Biochemist: The target is the copper resistance protein CopZ from Jeotgalibaca: MAVEIKIDGMKCEGCATTVKERFESIEGVTNVTVDREAKKAVVDSSRPIEELEFSNALAETKFTVVK

The starting design is a 94-residue minibinder: SNEAKLQRKIVLFLSNFLNVFVQKELKSEEAAKLVKEFIKDLAKKVLSPEEIVEKIKAVQEKLMKVATEEQKPLVEASFARLLANFPKKVKSLQ

The two are predicted to dock like this:
Amino acid sequence: MAVEIKIDGMKCEGCATTVKERFESIEGVTNVTVDREAKKAVVDSSRPIEELEFSNALAETKFTVVK
Amino acid sequence: SNEAKLQRKIVLFLSNFLNVFVQKELKSEEAAKLVKEFIKDLAKKVLSPEEIVEKIKAVQEKLMKVATEEQKPLVEASFARLLANFPKKVKSLQ
Repeated sequence: MAVEIKIDGMKCEGCATTVKERFESIEGVTNVTVDREAKKAVVDSSRPIEELEFSNALAETKFTVVK
Repeated sequence: SNEAKLQRKIVLFLSNFLNVFVQKELKSEEAAKLVKEFIKDLAKKVLSPEEIVEKIKAVQEKLMKVATEEQKPLVEASFARLLANFPKKVKSLQ
């Protein structure tokens, strides 16, 4: 299953790599594709991932999950 | 080193998993402190996956001691799922 996550704060070229790594560290995530220009990530998973899990994965970064 | 990079990714994975579990299921400052100390301990040196598994089991025992009787099955189920999936997650993080 896949979900699209809107992300604020990705202002640099390396930011997408950091977001990808952080989301890949969530249990059940199988693939992450980040589009910095569109301010979005598409996250494939083997289970439903809760919004809290995405927010926690970005803890202590400048990036935030937004609606 | 590749071992240090892998361990950093494993630490991120465990931090995310355990902090979410504590926030969602236990809602306890004592449990949050135990998780924070566990993550700090894991980050001190490069460990084998087997050593990390033993530390996961140790923090489960500590969380069981602070969990209410109603919460204990939640701790057991979450850690069983974590441990069952851990080898696959380590492989995928390499």

Where do they meet?

Structural biologist: Binder helices 1 and 4 cover a largely acidic site. Helix 1 reaches from target Glu21 and Arg22, past Ser25 and Glu27, to Glu50, Leu52, Glu53, Asn56 and Ala57. Helix 4 meets the target's Glu24 to Glu27 stretch. All the structures and binding effects here are computed, not measured.

Biochemist: What happens with leucine 12 to arginine and lysine 24 to arginine in the binder?

Structural biologist: On helix 1, Leu12 rests against target Arg22, and Lys24 forms a salt bridge with target Glu50. Predicted affinity decreases, and the mutant cannot be placed reliably. Arg12 may repel target Arg22, but the two effects aren't separated.

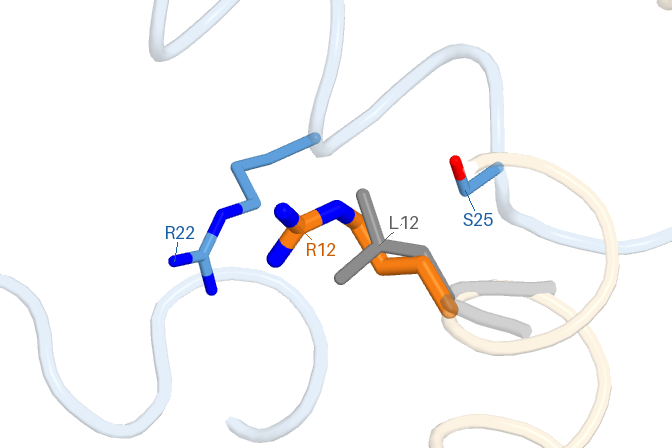
Leucine 12 to arginine near target Arg22 and Ser25, with the old side chain gray, the new one orange and target residues blue. The close-ups each come from a single predicted structure, whose polar contacts are dashed; the discussion ignores those that don't recur across predictions.

Biochemist: And leucine 12 to tryptophan, valine 20 to leucine and lysine 24 to asparagine?

Structural biologist: Between those same two positions, Val20 sits against target Glu53 and Asn56. Predicted affinity decreases sharply, with no dependable arrangement. Added bulk could crowd the interface, and asparagine lacks lysine's charge.

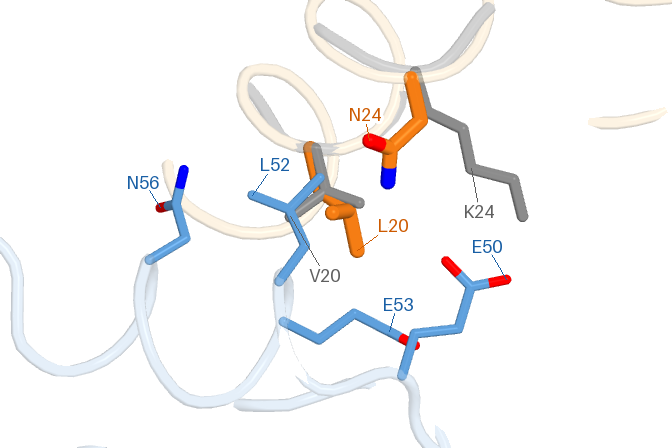
Valine 20 to leucine and lysine 24 to asparagine, overlaid on the earlier pose, with target Glu50, Leu52, Glu53 and Asn56.

Biochemist: What about valine 20 to methionine with arginine 81 to lysine?

Structural biologist: Val20 contacts target Glu53 and Asn56, while Arg81 on helix 4 pairs with target Glu27, near target Arg47. There is a large decrease in predicted affinity. The docking is uncertain, but losing valine's compact shape or arginine's reach might matter.

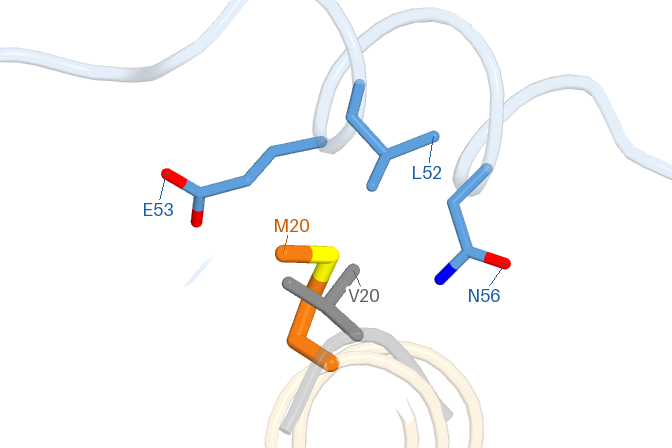
Valine 20 to methionine beside target Leu52, Glu53 and Asn56.

Biochemist: Glutamate 37 to lysine?

Structural biologist: Glu37, on helix 2, has no consistent target contact. Predicted affinity is essentially unchanged, so the start remains the running best. Lys37 finds no partner either, though binder Phe13 loses touch with target Ser25, and binder Phe17 with target Glu27.

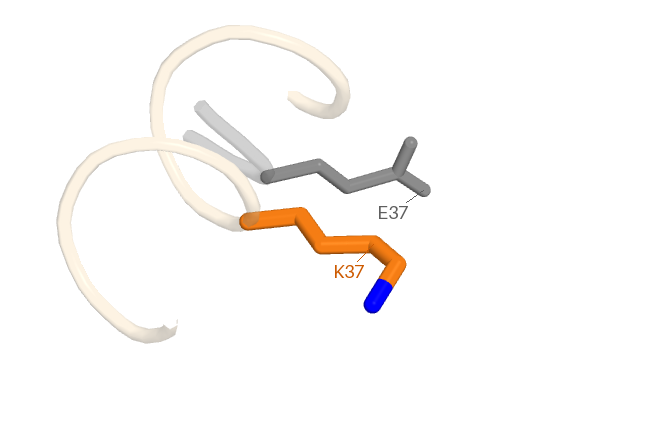
Glutamate 37 to lysine, with no target residue close enough to draw.

Biochemist: How about lysine 9 to arginine and asparagine 85 to arginine?

Structural biologist: Lys9 on helix 1 grazes target Glu21 and Ser25, and Asn85 on helix 4 just reaches target Glu27. Predicted affinity increases, making this the running best. Arg9 forms a salt bridge with Glu21 and Arg85 with Glu27, although binder Phe17 loses its Glu27 contact. Long, positive side chains probably suit these carboxylates, but either mutation could supply the gain.

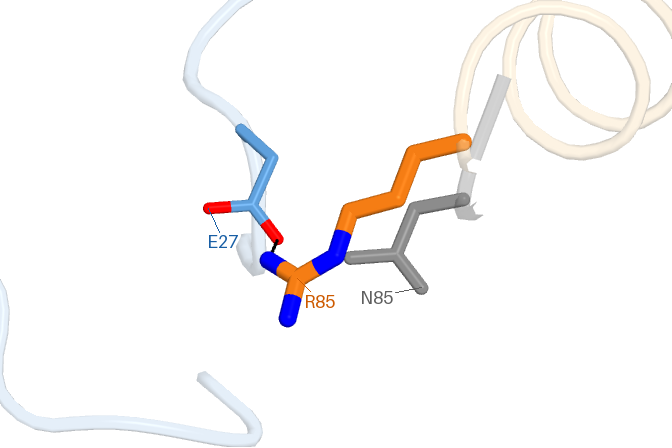
Asparagine 85 to arginine beside target Glu27.

Biochemist: Building on that, phenylalanine 13 to leucine, glutamine 23 to phenylalanine and leucine 93 to valine?

Structural biologist: Phe13 lies against target Glu27 and Gln23 against target Leu52, while Leu93 brushes target Glu24. Predicted affinity decreases steeply, and no trustworthy complex emerges. Losing the Phe13 ring is one possible cause.

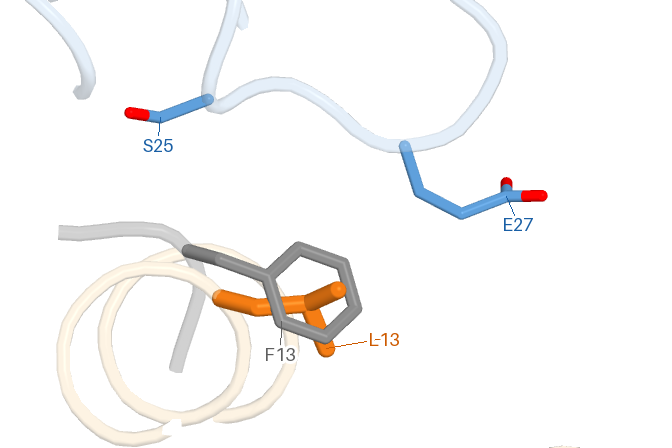
Phenylalanine 13 to leucine near target Ser25 and Glu27.

Biochemist: Lysine 24 to isoleucine with leucine 93 to tyrosine?

Structural biologist: Lys24 pairs with target Glu50 and leans on target Leu52; Leu93, on helix 4, skims target Glu24. The decrease in predicted affinity is large, and the placement unclear. Isoleucine cannot make a salt bridge, though tyrosine's bulk may also contribute.

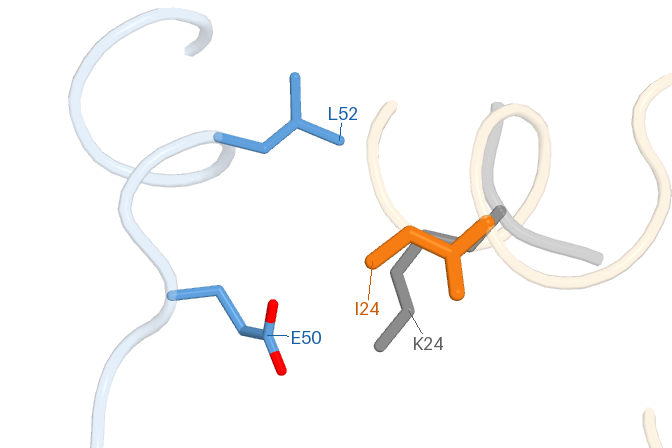
Lysine 24 to isoleucine near target Glu50 and Leu52.

Biochemist: What does serine 15 to arginine do?

Structural biologist: Ser15, on helix 1, lightly touches target Asn56. Predicted affinity increases, and Arg15 joins the running best. It sits near the like-charged target Arg22, which doesn't explain the gain. The benefit may be indirect, since binder Arg9 now nestles against target Glu21 and binder Asn16 hydrogen-bonds to the backbone of target Ser25.

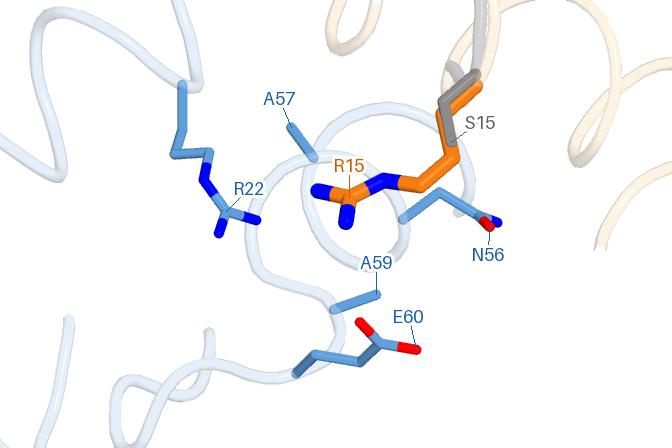
Serine 15 to arginine among target Arg22, Asn56, Ala57, Ala59 and Glu60.

Biochemist: And lysine 24 to tyrosine with arginine 85 to histidine?

Structural biologist: The old residues form salt bridges with target Glu50 and Glu27, respectively. This pair decreases predicted affinity. Tyr24 keeps only the contact with target Leu52, His85 has no lasting partner, and binder Arg9 and Val20 lose packing. The missing charge pairs are a likely cause.

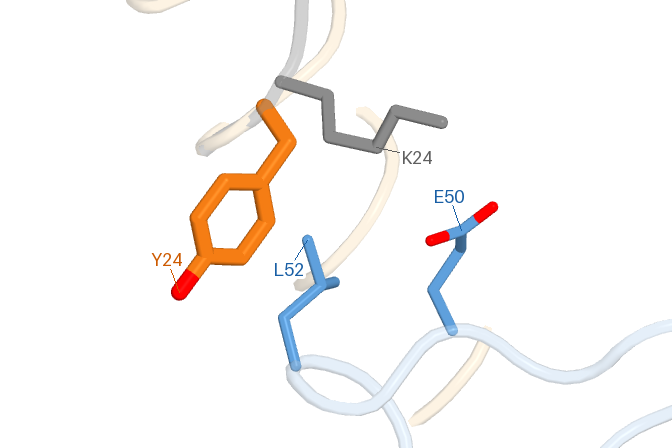
Lysine 24 to tyrosine near target Glu50 and Leu52.

Biochemist: Arginine 9 to methionine, arginine 15 to methionine and asparagine 16 to aspartate?

Structural biologist: Arg9 pairs with target Glu21, Arg15 neighbors target Arg22, and Asn16 contacts target Ser25 and Ala57. Predicted affinity decreases greatly, leaving the geometry unresolved. Removing two positive charges and adding a negative one probably suits this acidic site poorly.

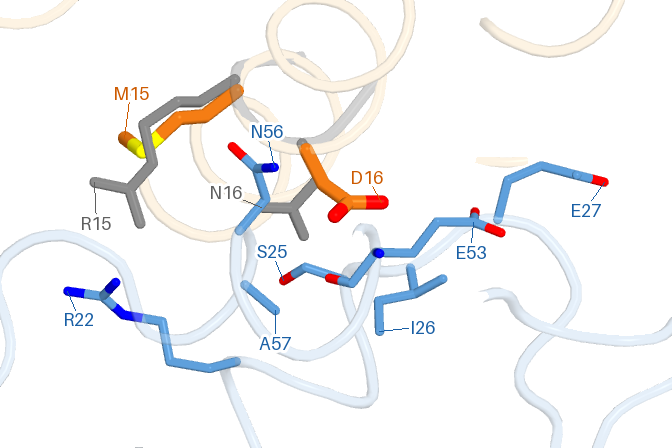
Arginine 15 to methionine and asparagine 16 to aspartate, overlaid on the earlier pose, near target Arg22, Ser25, Asn56 and Ala57.

Biochemist: What about leucine 12 to isoleucine alone?

Structural biologist: Leu12 fits against target Glu21 and Arg22. Predicted affinity decreases sharply, and the mutant has no reliable placement. Both residues are hydrophobic and equal in size, so shape probably matters: isoleucine branches nearer the backbone.

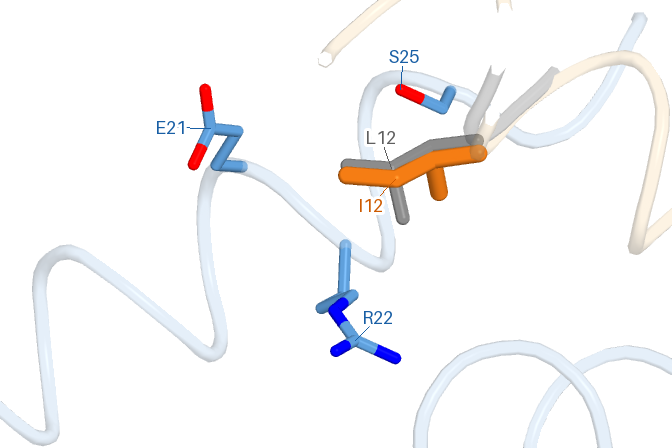
Leucine 12 to isoleucine beside target Glu21, Arg22 and Ser25.

Biochemist: Asparagine 19 to threonine?

Structural biologist: Asn19, on helix 1, makes glancing contact with target Asn56. Predicted affinity stays about level, so the mutation isn't kept. Thr19 sits more fully against Asn56, apparently adding little.

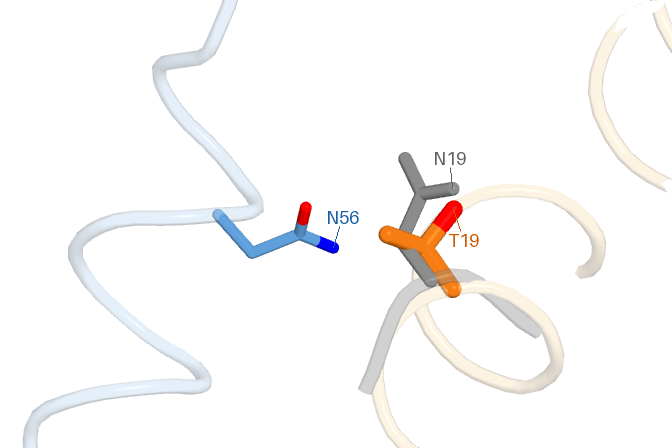
Asparagine 19 to threonine beside target Asn56.

Biochemist: And asparagine 16 to alanine?

Structural biologist: Asn16 hydrogen-bonds to the target's Ser25 backbone and touches target Ala57. A large decrease in predicted affinity follows, with no credible docking. Alanine has no amide, suggesting that this polar contact helps position helix 1.

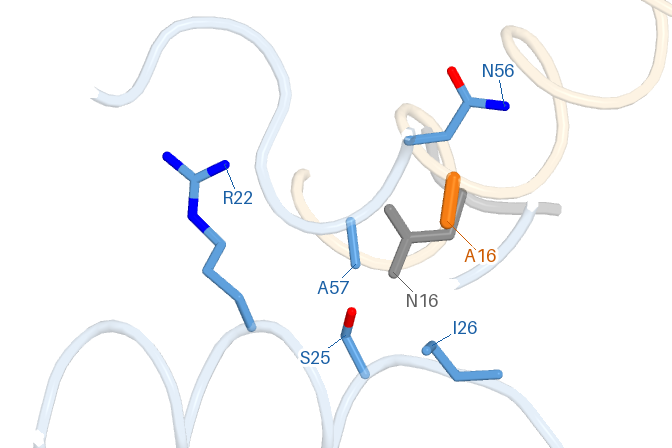
Asparagine 16 to alanine among target Arg22, Ser25, Ile26, Asn56 and Ala57.

Biochemist: How does lysine 88 to glutamate fare?

Structural biologist: Lys88, on helix 4, has no regular target partner. Predicted affinity increases, giving a new running best. Glu88 has none either, but binder Phe17 and Arg81 regain their contacts with target Glu27, with Arg81 again near target Arg47. Perhaps the negative charge steadies a strongly positive stretch of helix 4.

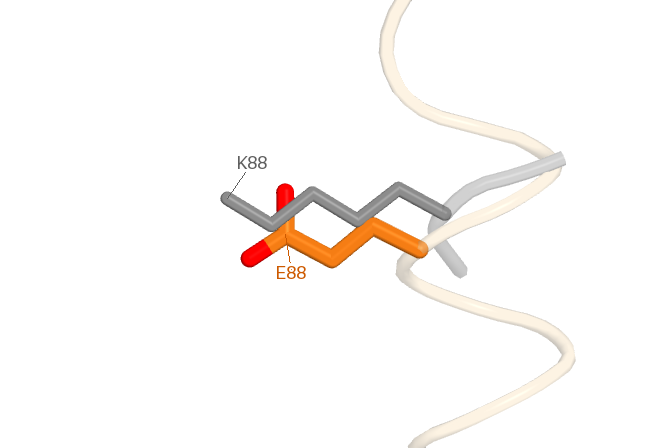
Lysine 88 to glutamate, with no target residue close enough to draw.

Biochemist: Phenylalanine 13 to histidine, valine 20 to alanine and lysine 24 to asparagine?

Structural biologist: Phe13 touches target Ser25 and Glu27, Val20 target Glu53 and Asn56, and Lys24 target Glu50 and Leu52. Predicted affinity decreases steeply, and the arrangement is in doubt. Reduced hydrophobic packing and the lost charge could both contribute.

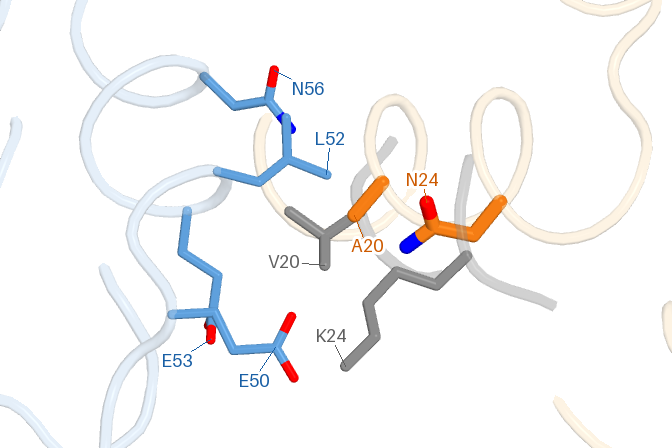
Valine 20 to alanine and lysine 24 to asparagine near target Glu50, Leu52, Glu53 and Asn56.

Biochemist: What about arginine 9 to glutamate with asparagine 16 to histidine?

Structural biologist: Arg9 pairs with target Glu21, and Asn16 rests on target Ala57. Predicted affinity decreases greatly, without a well-defined complex. Glu9 may repel target Glu21, and histidine may not fit asparagine's space.

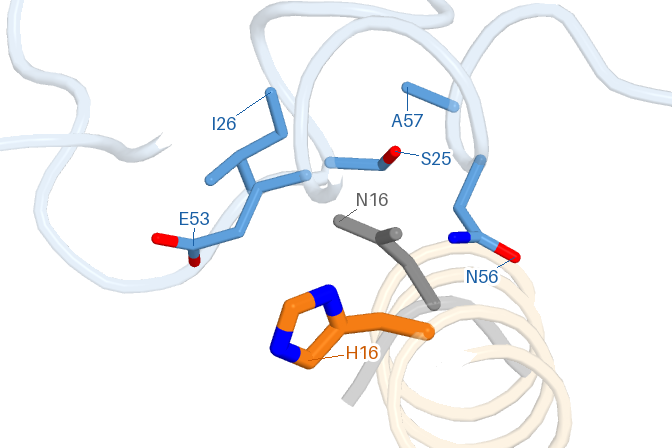
Asparagine 16 to histidine, overlaid on the earlier pose, with target Ser25, Ile26, Glu53, Asn56 and Ala57.

Biochemist: Leucine 6 to phenylalanine, alanine 84 to lysine and serine 92 to alanine?

Structural biologist: Leu6 is on helix 1, the others are on helix 4, and none consistently touches the target. Predicted affinity increases, so all three mutations enter the running best. The new residues make no steady contact either, and binder Phe13 and Lys89 lose their packing against target Ser25. The contacts don't explain this gain.

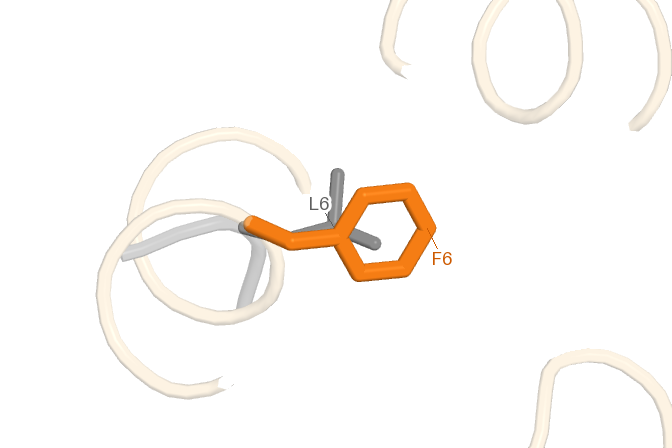
Leucine 6 to phenylalanine, with no target residue close enough to draw.

Biochemist: And lysine 24 to glutamine with arginine 81 to valine?

Structural biologist: Lys24 forms a salt bridge with target Glu50, and Arg81 with target Glu27. The mutant shows a large decrease in predicted affinity. Gln24 hydrogen-bonds to Glu50 and still touches target Leu52, Val81 has no steady partner, and binder Arg15 gains a hydrogen bond to the target's Asn56 backbone. These hydrogen bonds apparently cannot replace two salt bridges.

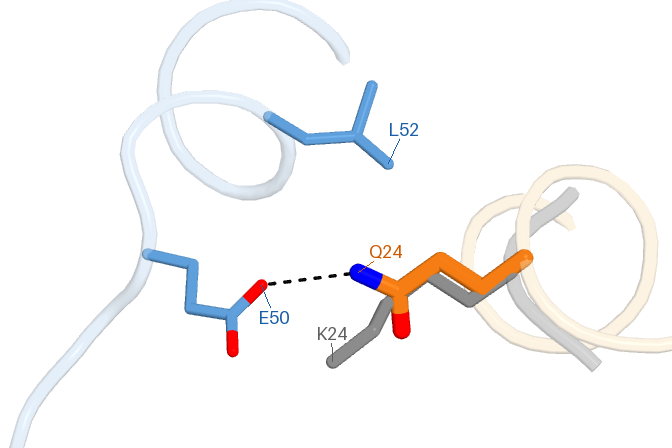
Lysine 24 to glutamine near target Glu50 and Leu52.

Biochemist: Which design is best overall?

Structural biologist: The one carrying Phe6, Arg9, Arg15, Lys84, Arg85, Glu88 and Ala92. Its interface is confidently modelled, and its predicted affinity is far above the start's.

Its sequence is: SNEAKFQRRIVLFLRNFLNVFVQKELKSEEAAKLVKEFIKDLAKKVLSPEEIVEKIKAVQEKLMKVATEEQKPLVEASFARLLKRFPEKVKALQ

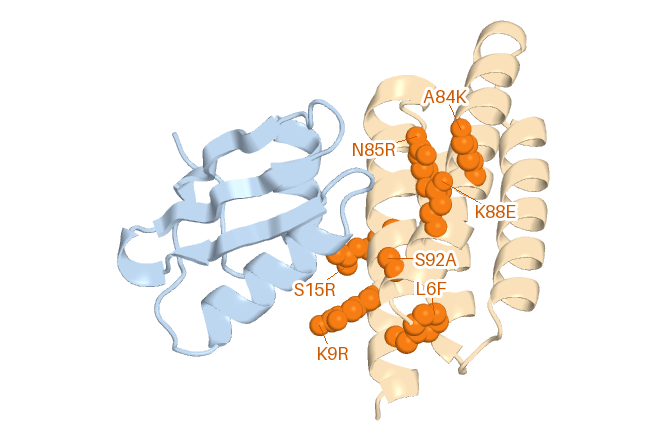
The final complex, with the target pale blue, the binder pale orange and side chains that differ from the start as orange spheres.

Biochemist: So what does this target want from a binder?

Structural biologist: The predictions favor long, positive side chains facing its glutamates: binder Arg8 and Arg9 at target Glu21, binder Lys24 at target Glu50, and binder Arg81 and Arg85 at target Glu27. Along binder helix 1, single mutations support leucine's shape at position 12 and asparagine's amide at 16. Aromatic Phe13 and compact Val20 also look worth keeping, though that evidence, like the evidence for the salt bridges, comes from combined mutations.

They disfavor neutralizing or reversing those paired charges, and reshaping the middle of helix 1, even from leucine to isoleucine. The predicted gains come from positions that had little or no target contact, with the established interface residues left in place.